Side-chain preferences of a nanobody against an ArsR-type helix-turn-helix protein

The surface that the nanobody covers is mostly helical, with exposed aromatic and aliphatic side chains bordered by charged ones. It belongs to an HTH arsR-type domain-containing protein from Geothermobacter, of which the sequence here may be a single domain. All structures and binding effects described below are computed, and none has been measured.

Target sequence: MREYARFFKALSDPTRLRILLLLSRGELSVGDLTRSLKLPQSTVSRHLAYLRGAGWVDDRRDGVRIIYQLVKSGIDMQRRLLFLLEKELYDLPVVQQDFKARDNLKQAQPARQAPTAGVPPDRSYR

Starting nanobody (VHH): QVQLQESGGGLVQPGGSLRLSCAASGRISSSSILSWFRQAPGKEREFVATALESETLAFYADSVQGRFTVSRDNAKNTVYLQMNSLKPEDTAVYYCAIIDFRRLGLGSLYWGQGTQVTVSS

Predicted structure:
Amino acid sequence: MREYARFFKALSDPTRLRILLLLSRGELSVGDLTRSLKLPQSTVSRHLAYLRGAGWVDDRRDGVRIIYQLVKSGIDMQRRLLFLLEKELYDLPVVQQDFKARDNLKQAQPARQAPTAGVPPDRSYR
Amino acid sequence: QVQLQESGGGLVQPGGSLRLSCAASGRISSSSILSWFRQAPGKEREFVATALESETLAFYADSVQGRFTVSRDNAKNTVYLQMNSLKPEDTAVYYCAIIDFRRLGLGSLYWGQGTQVTVSS
Repeated sequence: MREYARFFKALSDPTRLRILLLLSRGELSVGDLTRSLKLPQSTVSRHLAYLRGAGWVDDRRDGVRIIYQLVKSGIDMQRRLLFLLEKELYDLPVVQQDFKARDNLKQAQPARQAPTAGVPPDRSYR
Repeated sequence: QVQLQESGGGLVQPGGSLRLSCAASGRISSSSILSWFRQAPGKEREFVATALESETLAFYADSVQGRFTVSRDNAKNTVYLQMNSLKPEDTAVYYCAIIDFRRLGLGSLYWGQGTQVTVSS
């Protein structure tokens, strides 16, 4: 069932807009969203449930984590709205802080690949 | 604050036409979503149409596709709904709605007061 009224109402909340903008740059776990937004997990989870019911996001399990992403539908209106949201909101300080926090989380991950030259970069054992 | 005022409603015979206007007071982003909803007696408010960016990018409920045309004039902060081939089931109060993204927080969704459209033989 297509529920355009709920779909549009999902955009009338600043936390939900921030979640959509973060997810527009790639999928994120609930934990990463919580840390990027600096909000309680219960608050973030409530908004994610709203966005899922409104048709904006879906989720999957990846081990013990729940990963959220934007719905990969062919609905042209969703893609146009996301482009509009990015264009209009990217310069807001809170949005810039959210992207910065997300980028910091990704850089803290230890799984970054070293350049492949047959010899991985290695710190001498001393 | 943004205030919305609909106009253009009235009584019309089946097969007739009406043109609704919704003028926004106050400053809105050219990128705001401007939409039409309607509510018949005893029913929930339902989506009718929305125009994004320009009159050439519009989305419609299945029940009005091909009969209604939405457009917007960003310079005038106004959205229009041209309703053709009207049917008794189009009888409703028609509401204009706006979501203004630059006003994040409570109340970023604004509703007009509504204009009555009655289609009766």

Residues are numbered sequentially along each chain, without an antibody numbering scheme. Substitutions are always in the nanobody, and target residues are identified as such.

In the starting model, Ile33, Phe47, Thr50 and Ile99 gather around target Phe8. CDR2 lies along the target helix running through Asp76 to Leu81, while CDR3 reaches target Leu85 to Asp91.

The first trial combines p.Phe101Ile and p.Leu106Ala in CDR3. Phe101 packs against target Leu11, Leu85 and Leu89, whereas Leu106 has no persistent contact. Predicted affinity increases, and both substitutions are carried forward. Ile101 lies against target Leu17, Leu84, Leu85, Glu88 and Leu89, and Ala106 stays clear of the target. Ser30 also gains a hydrogen bond to target Glu88. A compact branched chain may fit among these leucines better than a ring, although the two substitutions cannot be separated.

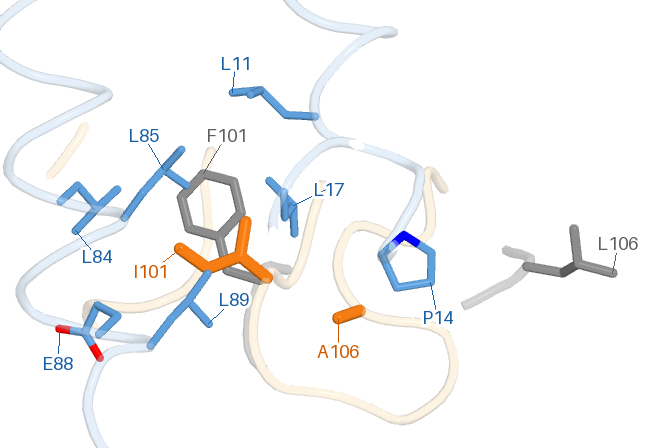
p.Phe101Ile and p.Leu106Ala with target Leu11, Leu17, Leu85 and Leu89; old side chains are gray, new ones orange and target residues blue. Here and below, any dashes link polar atoms that lie close in one sampled model; the text goes by what most predictions agree on, which may be fewer bonds.

The second trial introduces p.Leu104Phe and p.Leu109Phe, also in CDR3. Leu104 has no stable partner, and Leu109 rests on target Lys9. The result is a predicted gain, and this variant becomes the best design so far. Phe104 reaches target Pro14, Leu17 and Leu92, while Phe109 only grazes target Ala5, Phe8 and Ser12, and Ile101 loses target Leu89. Covering an additional hydrophobic patch is a plausible explanation, but neither phenylalanine is tested alone.

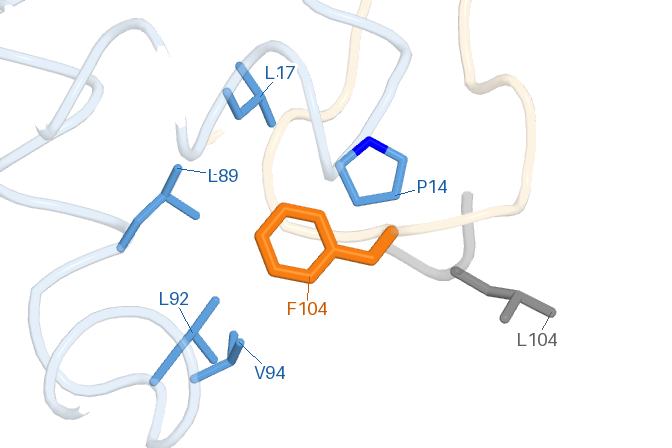
p.Leu104Phe near target Pro14, Leu17 and Leu92, with the old binder laid onto the new pose.

The third trial makes p.Leu52Tyr in CDR2, where the leucine contacts target Arg80 and Leu81. The variant ranks far lower and is discarded. Tyr52 lies instead on target Leu84 and Glu88, hydrogen-bonding to the latter. Meanwhile Ser30 loses its bond to that glutamate, and Ile33 loses target Leu81. The new polar contact apparently cannot repay the loss of packing around Leu81.

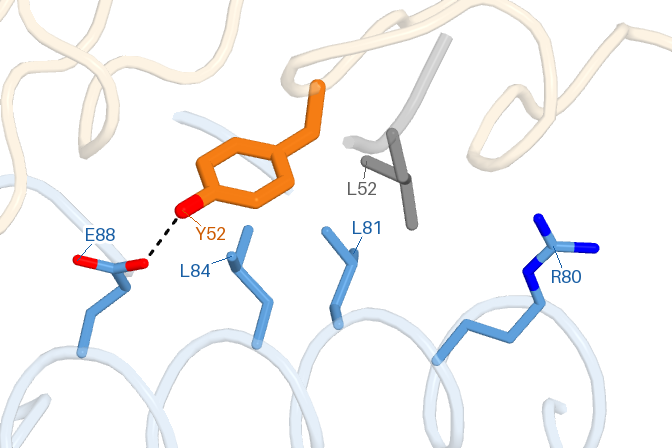
p.Leu52Tyr with target Arg80, Leu81, Leu84 and Glu88.

The fourth trial pairs p.Ile33Leu in CDR1 with p.Ser108Val in CDR3. Ile33 bridges target Phe8, Leu81 and Leu84, and Ser108 brushes target Ser12. A large predicted loss follows, so the pair is dropped. The complex can no longer be modelled with confidence, which leaves no contacts to explain the result or to assign it to either substitution.

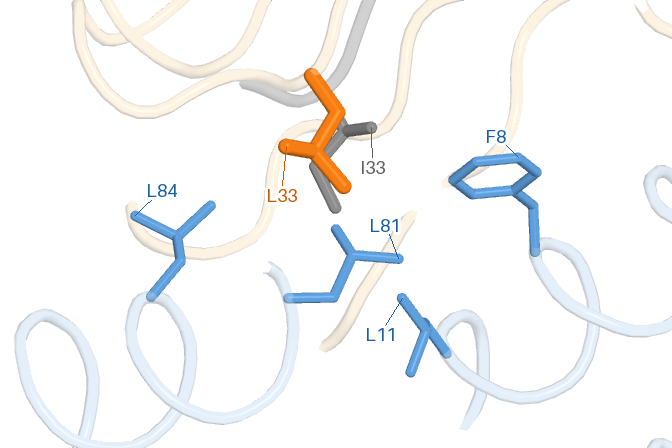
p.Ile33Leu with target Phe8, Leu11, Leu81 and Leu84.

In the fifth trial, p.Ser30Asp and p.Ile33Val replace the CDR1 serine bonded to target Glu88 and the same bridging isoleucine. Predicted affinity decreases sharply, and neither is kept. Asp30 finds no lasting partner, and Val33 retains target Phe8 and Leu81 but not Leu84. Charge repulsion from Glu88 and a shorter hydrophobic reach could both contribute, despite a new salt bridge from Arg102 to that glutamate.

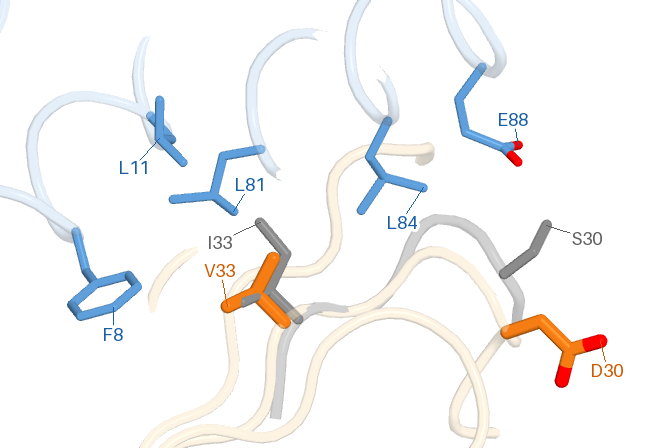
p.Ile33Val and p.Ser30Asp with target Phe8, Leu81, Leu84 and Glu88.

The sixth trial tests p.Thr50Ala in CDR2, where threonine touches target Phe8 and Met77. It is predicted to be harmful, and threonine stays. Ala50 reaches only Phe8, and the Ser30 hydrogen bond disappears. The larger side chain probably fills space between the two target helices that a lone methyl group leaves open.

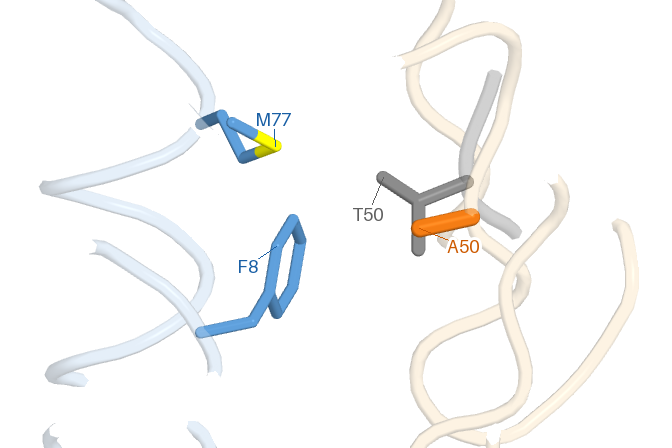
p.Thr50Ala with target Phe8 and Met77.

The seventh trial combines p.Ser30Tyr with p.Phe109Tyr. Ser30 bonds to target Glu88, and Phe109 lightly touches target Ala5, Phe8 and Ser12. The pair is predicted to be strongly deleterious and is set aside. Tyr109 settles against target Lys9, while Tyr30 makes no consistent contact. Tyrosine keeps a hydroxyl at position 30 but may hold it too far out to reach the glutamate; the share due to position 109 is unknown.

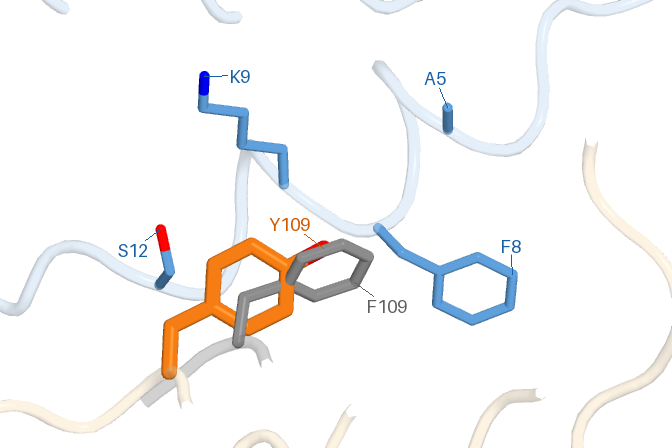
p.Phe109Tyr with target Ala5, Phe8, Lys9 and Ser12.

The eighth trial makes p.Arg102Gln in CDR3. The arginine forms a salt bridge with target Asp91 and a hydrogen bond to the backbone of target Glu88. This variant ranks much lower, so arginine is retained. Gln102 merely skims Glu88, and the Ser30 bond is lost as well. Glutamine is shorter and uncharged, which likely suits this acidic edge poorly.

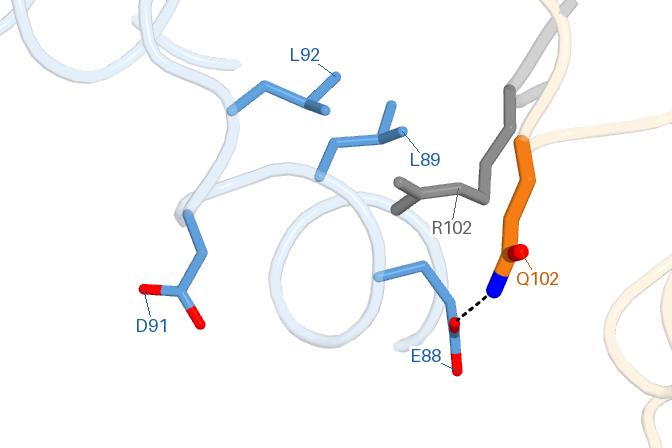
p.Arg102Gln with target Glu88, Leu89 and Asp91.

The ninth trial replaces two aromatic residues through p.Phe59Thr and p.Phe109Ser. Phe59 in CDR2 covers target Asp76, Met77 and Arg80, while Phe109 has only its light contacts around target Phe8. There is a large predicted loss, and both phenylalanines remain. Thr59 keeps only Met77, Ser109 just reaches target Ser12, and Ser30 again lets go of target Glu88. Small polar residues presumably bury too little surface, though their separate effects are unresolved.

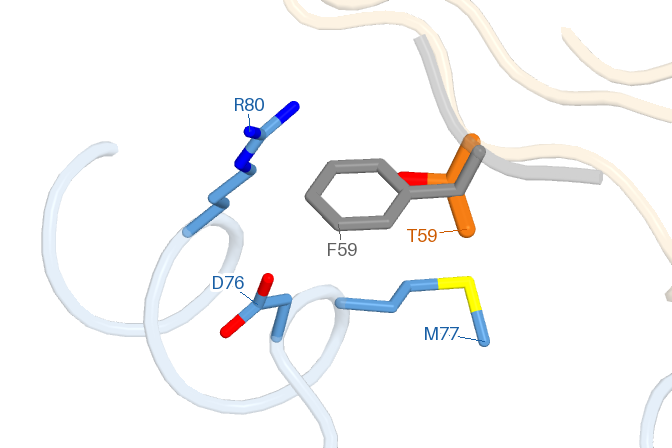
p.Phe59Thr with target Asp76, Met77 and Arg80.

The tenth trial joins p.Ser30Asn to p.Gly107Tyr. The serine is the partner of target Glu88, and the CDR3 glycine sits at the edge of contact with target Ser12. Predicted affinity decreases greatly, and the variant is abandoned. Neither new residue engages the target consistently. The missing hydrogen bond may matter, as may the loss of a glycine, which permits backbone shapes that other residues resist.

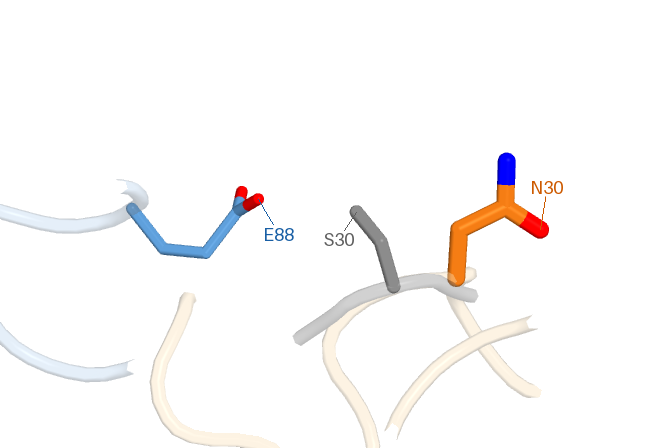
p.Ser30Asn with target Glu88.

The eleventh trial brings together p.Leu52Asn and p.Phe104Trp. Leu52 rests on target Arg80 and Leu81, and Phe104 on target Pro14, Leu17 and Leu92. Together they are predicted to be harmful, leaving the best design so far unchanged. Trp104 keeps the old partners and adds target Arg18, Leu89 and Val94, but Asn52 only brushes target Leu84. Like tyrosine, asparagine gives up the leucine's contacts, which may outweigh any benefit from tryptophan.

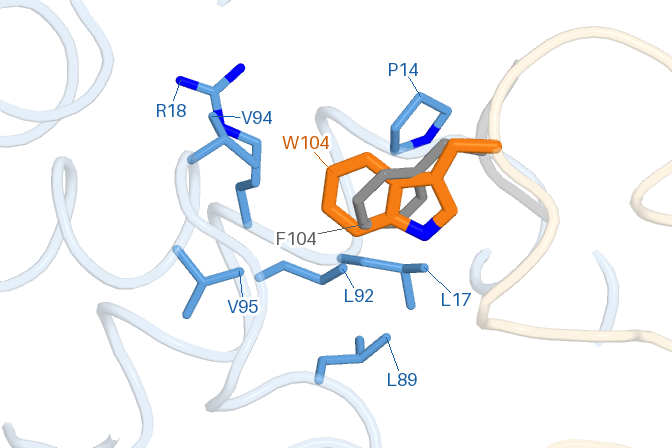
p.Phe104Trp with target Pro14, Leu17, Arg18, Leu92 and Val94.

The twelfth trial makes p.Ser35Pro at the end of CDR1, where serine scarcely touches target Phe8. The substitution is predicted to be beneficial and is carried forward. Pro35 packs against the aromatic ring, while Phe47 gains target Met77 and Phe109 gains target Lys9. Replacing a hydroxyl with a nonpolar ring probably completes the hydrophobic surroundings of Phe8, and may also stiffen the backbone.

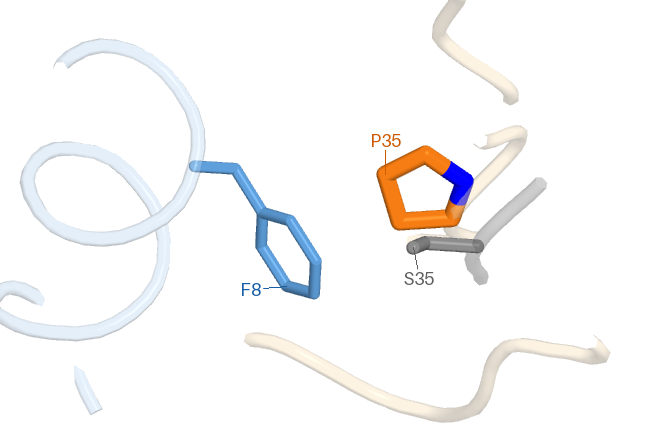
p.Ser35Pro with target Phe8.

The thirteenth trial tests p.Arg102Ala. Here the arginine lies against target Leu89 in addition to bonding with target Glu88 and Asp91. The variant ranks lower and is not adopted. Ala102 has no regular contact, although Ile101 and Phe104 pick up nearby hydrophobic ones. As with glutamine, losing the salt bridge and backbone hydrogen bond is the likely cost. The two variants have different parents, so the sizes of their losses are not directly comparable.

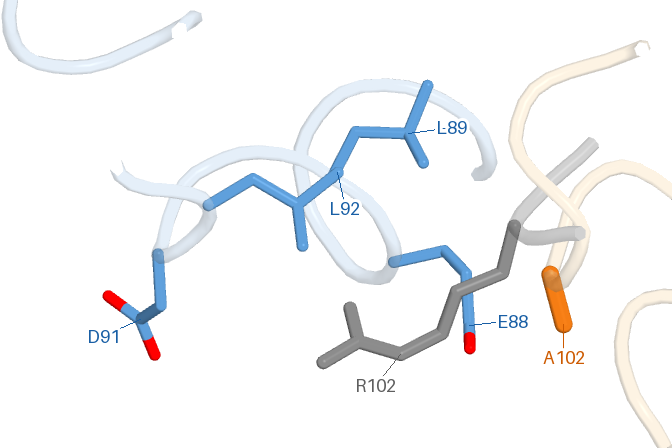
p.Arg102Ala with target Glu88, Leu89 and Asp91.

The fourteenth trial combines p.Ile33Met and p.Phe59Trp. Ile33 spans target Phe8, Leu81 and Leu84, and Phe59 covers target Asp76, Met77 and Arg80. The pair is predicted to be very harmful and is rejected. Met33 trades Leu84 for target Leu11, and Trp59 keeps the same partners, while Phe47 loses Met77. A flexible methionine or a bulkier ring may disturb the close fit, but these modest contact changes do not fully explain so large a loss.

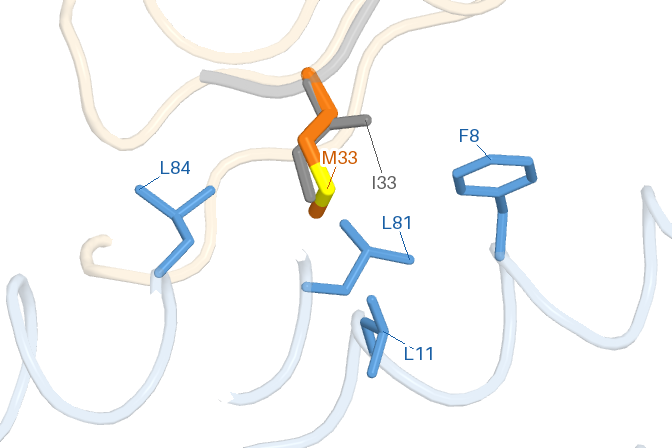
p.Ile33Met with target Phe8, Leu11, Leu81 and Leu84.

The fifteenth trial makes p.Ser31Thr in CDR1, where serine lies against target Glu88. It is predicted to be neutral, and serine is kept. Thr31 makes the same contact, suggesting that the extra methyl group is accommodated without adding anything.

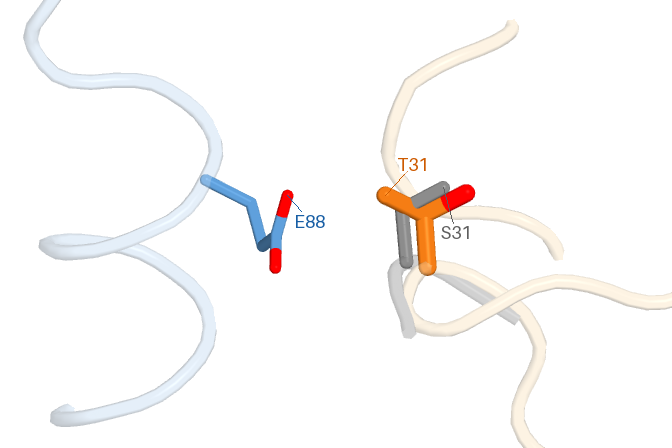
p.Ser31Thr with target Glu88.

The best design overall comes from the twelfth trial and carries p.Ser35Pro, p.Phe101Ile, p.Leu104Phe, p.Leu106Ala and p.Leu109Phe. It ranks far higher than the starting nanobody, and its interface is predicted with confidence.

Final nanobody: QVQLQESGGGLVQPGGSLRLSCAASGRISSSSILPWFRQAPGKEREFVATALESETLAFYADSVQGRFTVSRDNAKNTVYLQMNSLKPEDTAVYYCAIIDIRRFGAGSFYWGQGTQVTVSS

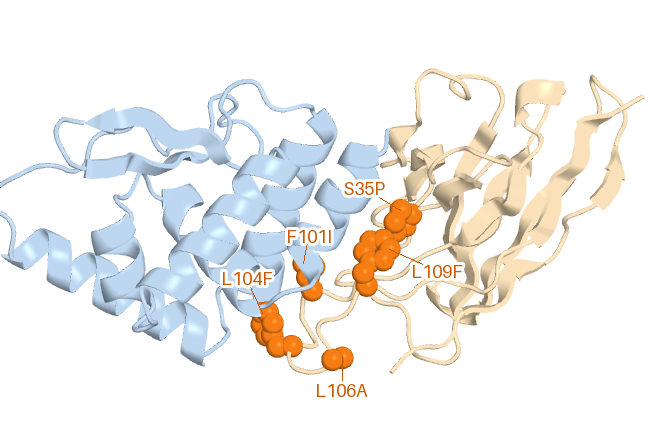
The whole final complex, with the target pale blue, the binder pale orange and side chains that differ from the start as orange spheres.

Against this target, the predictions favor a closely fitted, largely nonpolar enclosure of target Phe8, built from Ile33, Pro35, Phe37, Phe47, Ile99 and Phe109, with threonine preferred to alanine at position 50. Along the target helix bearing Met77, Arg80 and Leu81, they favor leucine at 52 and phenylalanine at 59. In CDR3, Ile101 among the target leucines and Phe104 both arrive in helpful pairs, although the Phe104 contacts are not among those that stand out in the final model. The charged rim calls for specific partners: Arg102 for target Asp91 and the Glu88 backbone, and Ser30 for Glu88. Glu53 also pairs with target Lys87, though it is never varied.

The predictions argue against removing the positive charge at 102, shrinking residue 50, or placing tyrosine at 52. Every variant altered at 30, 33 or 59 also ranks far lower, even with conservative replacements, but each carries a second substitution, so those warnings are less certain. Position 31 tolerates either serine or threonine.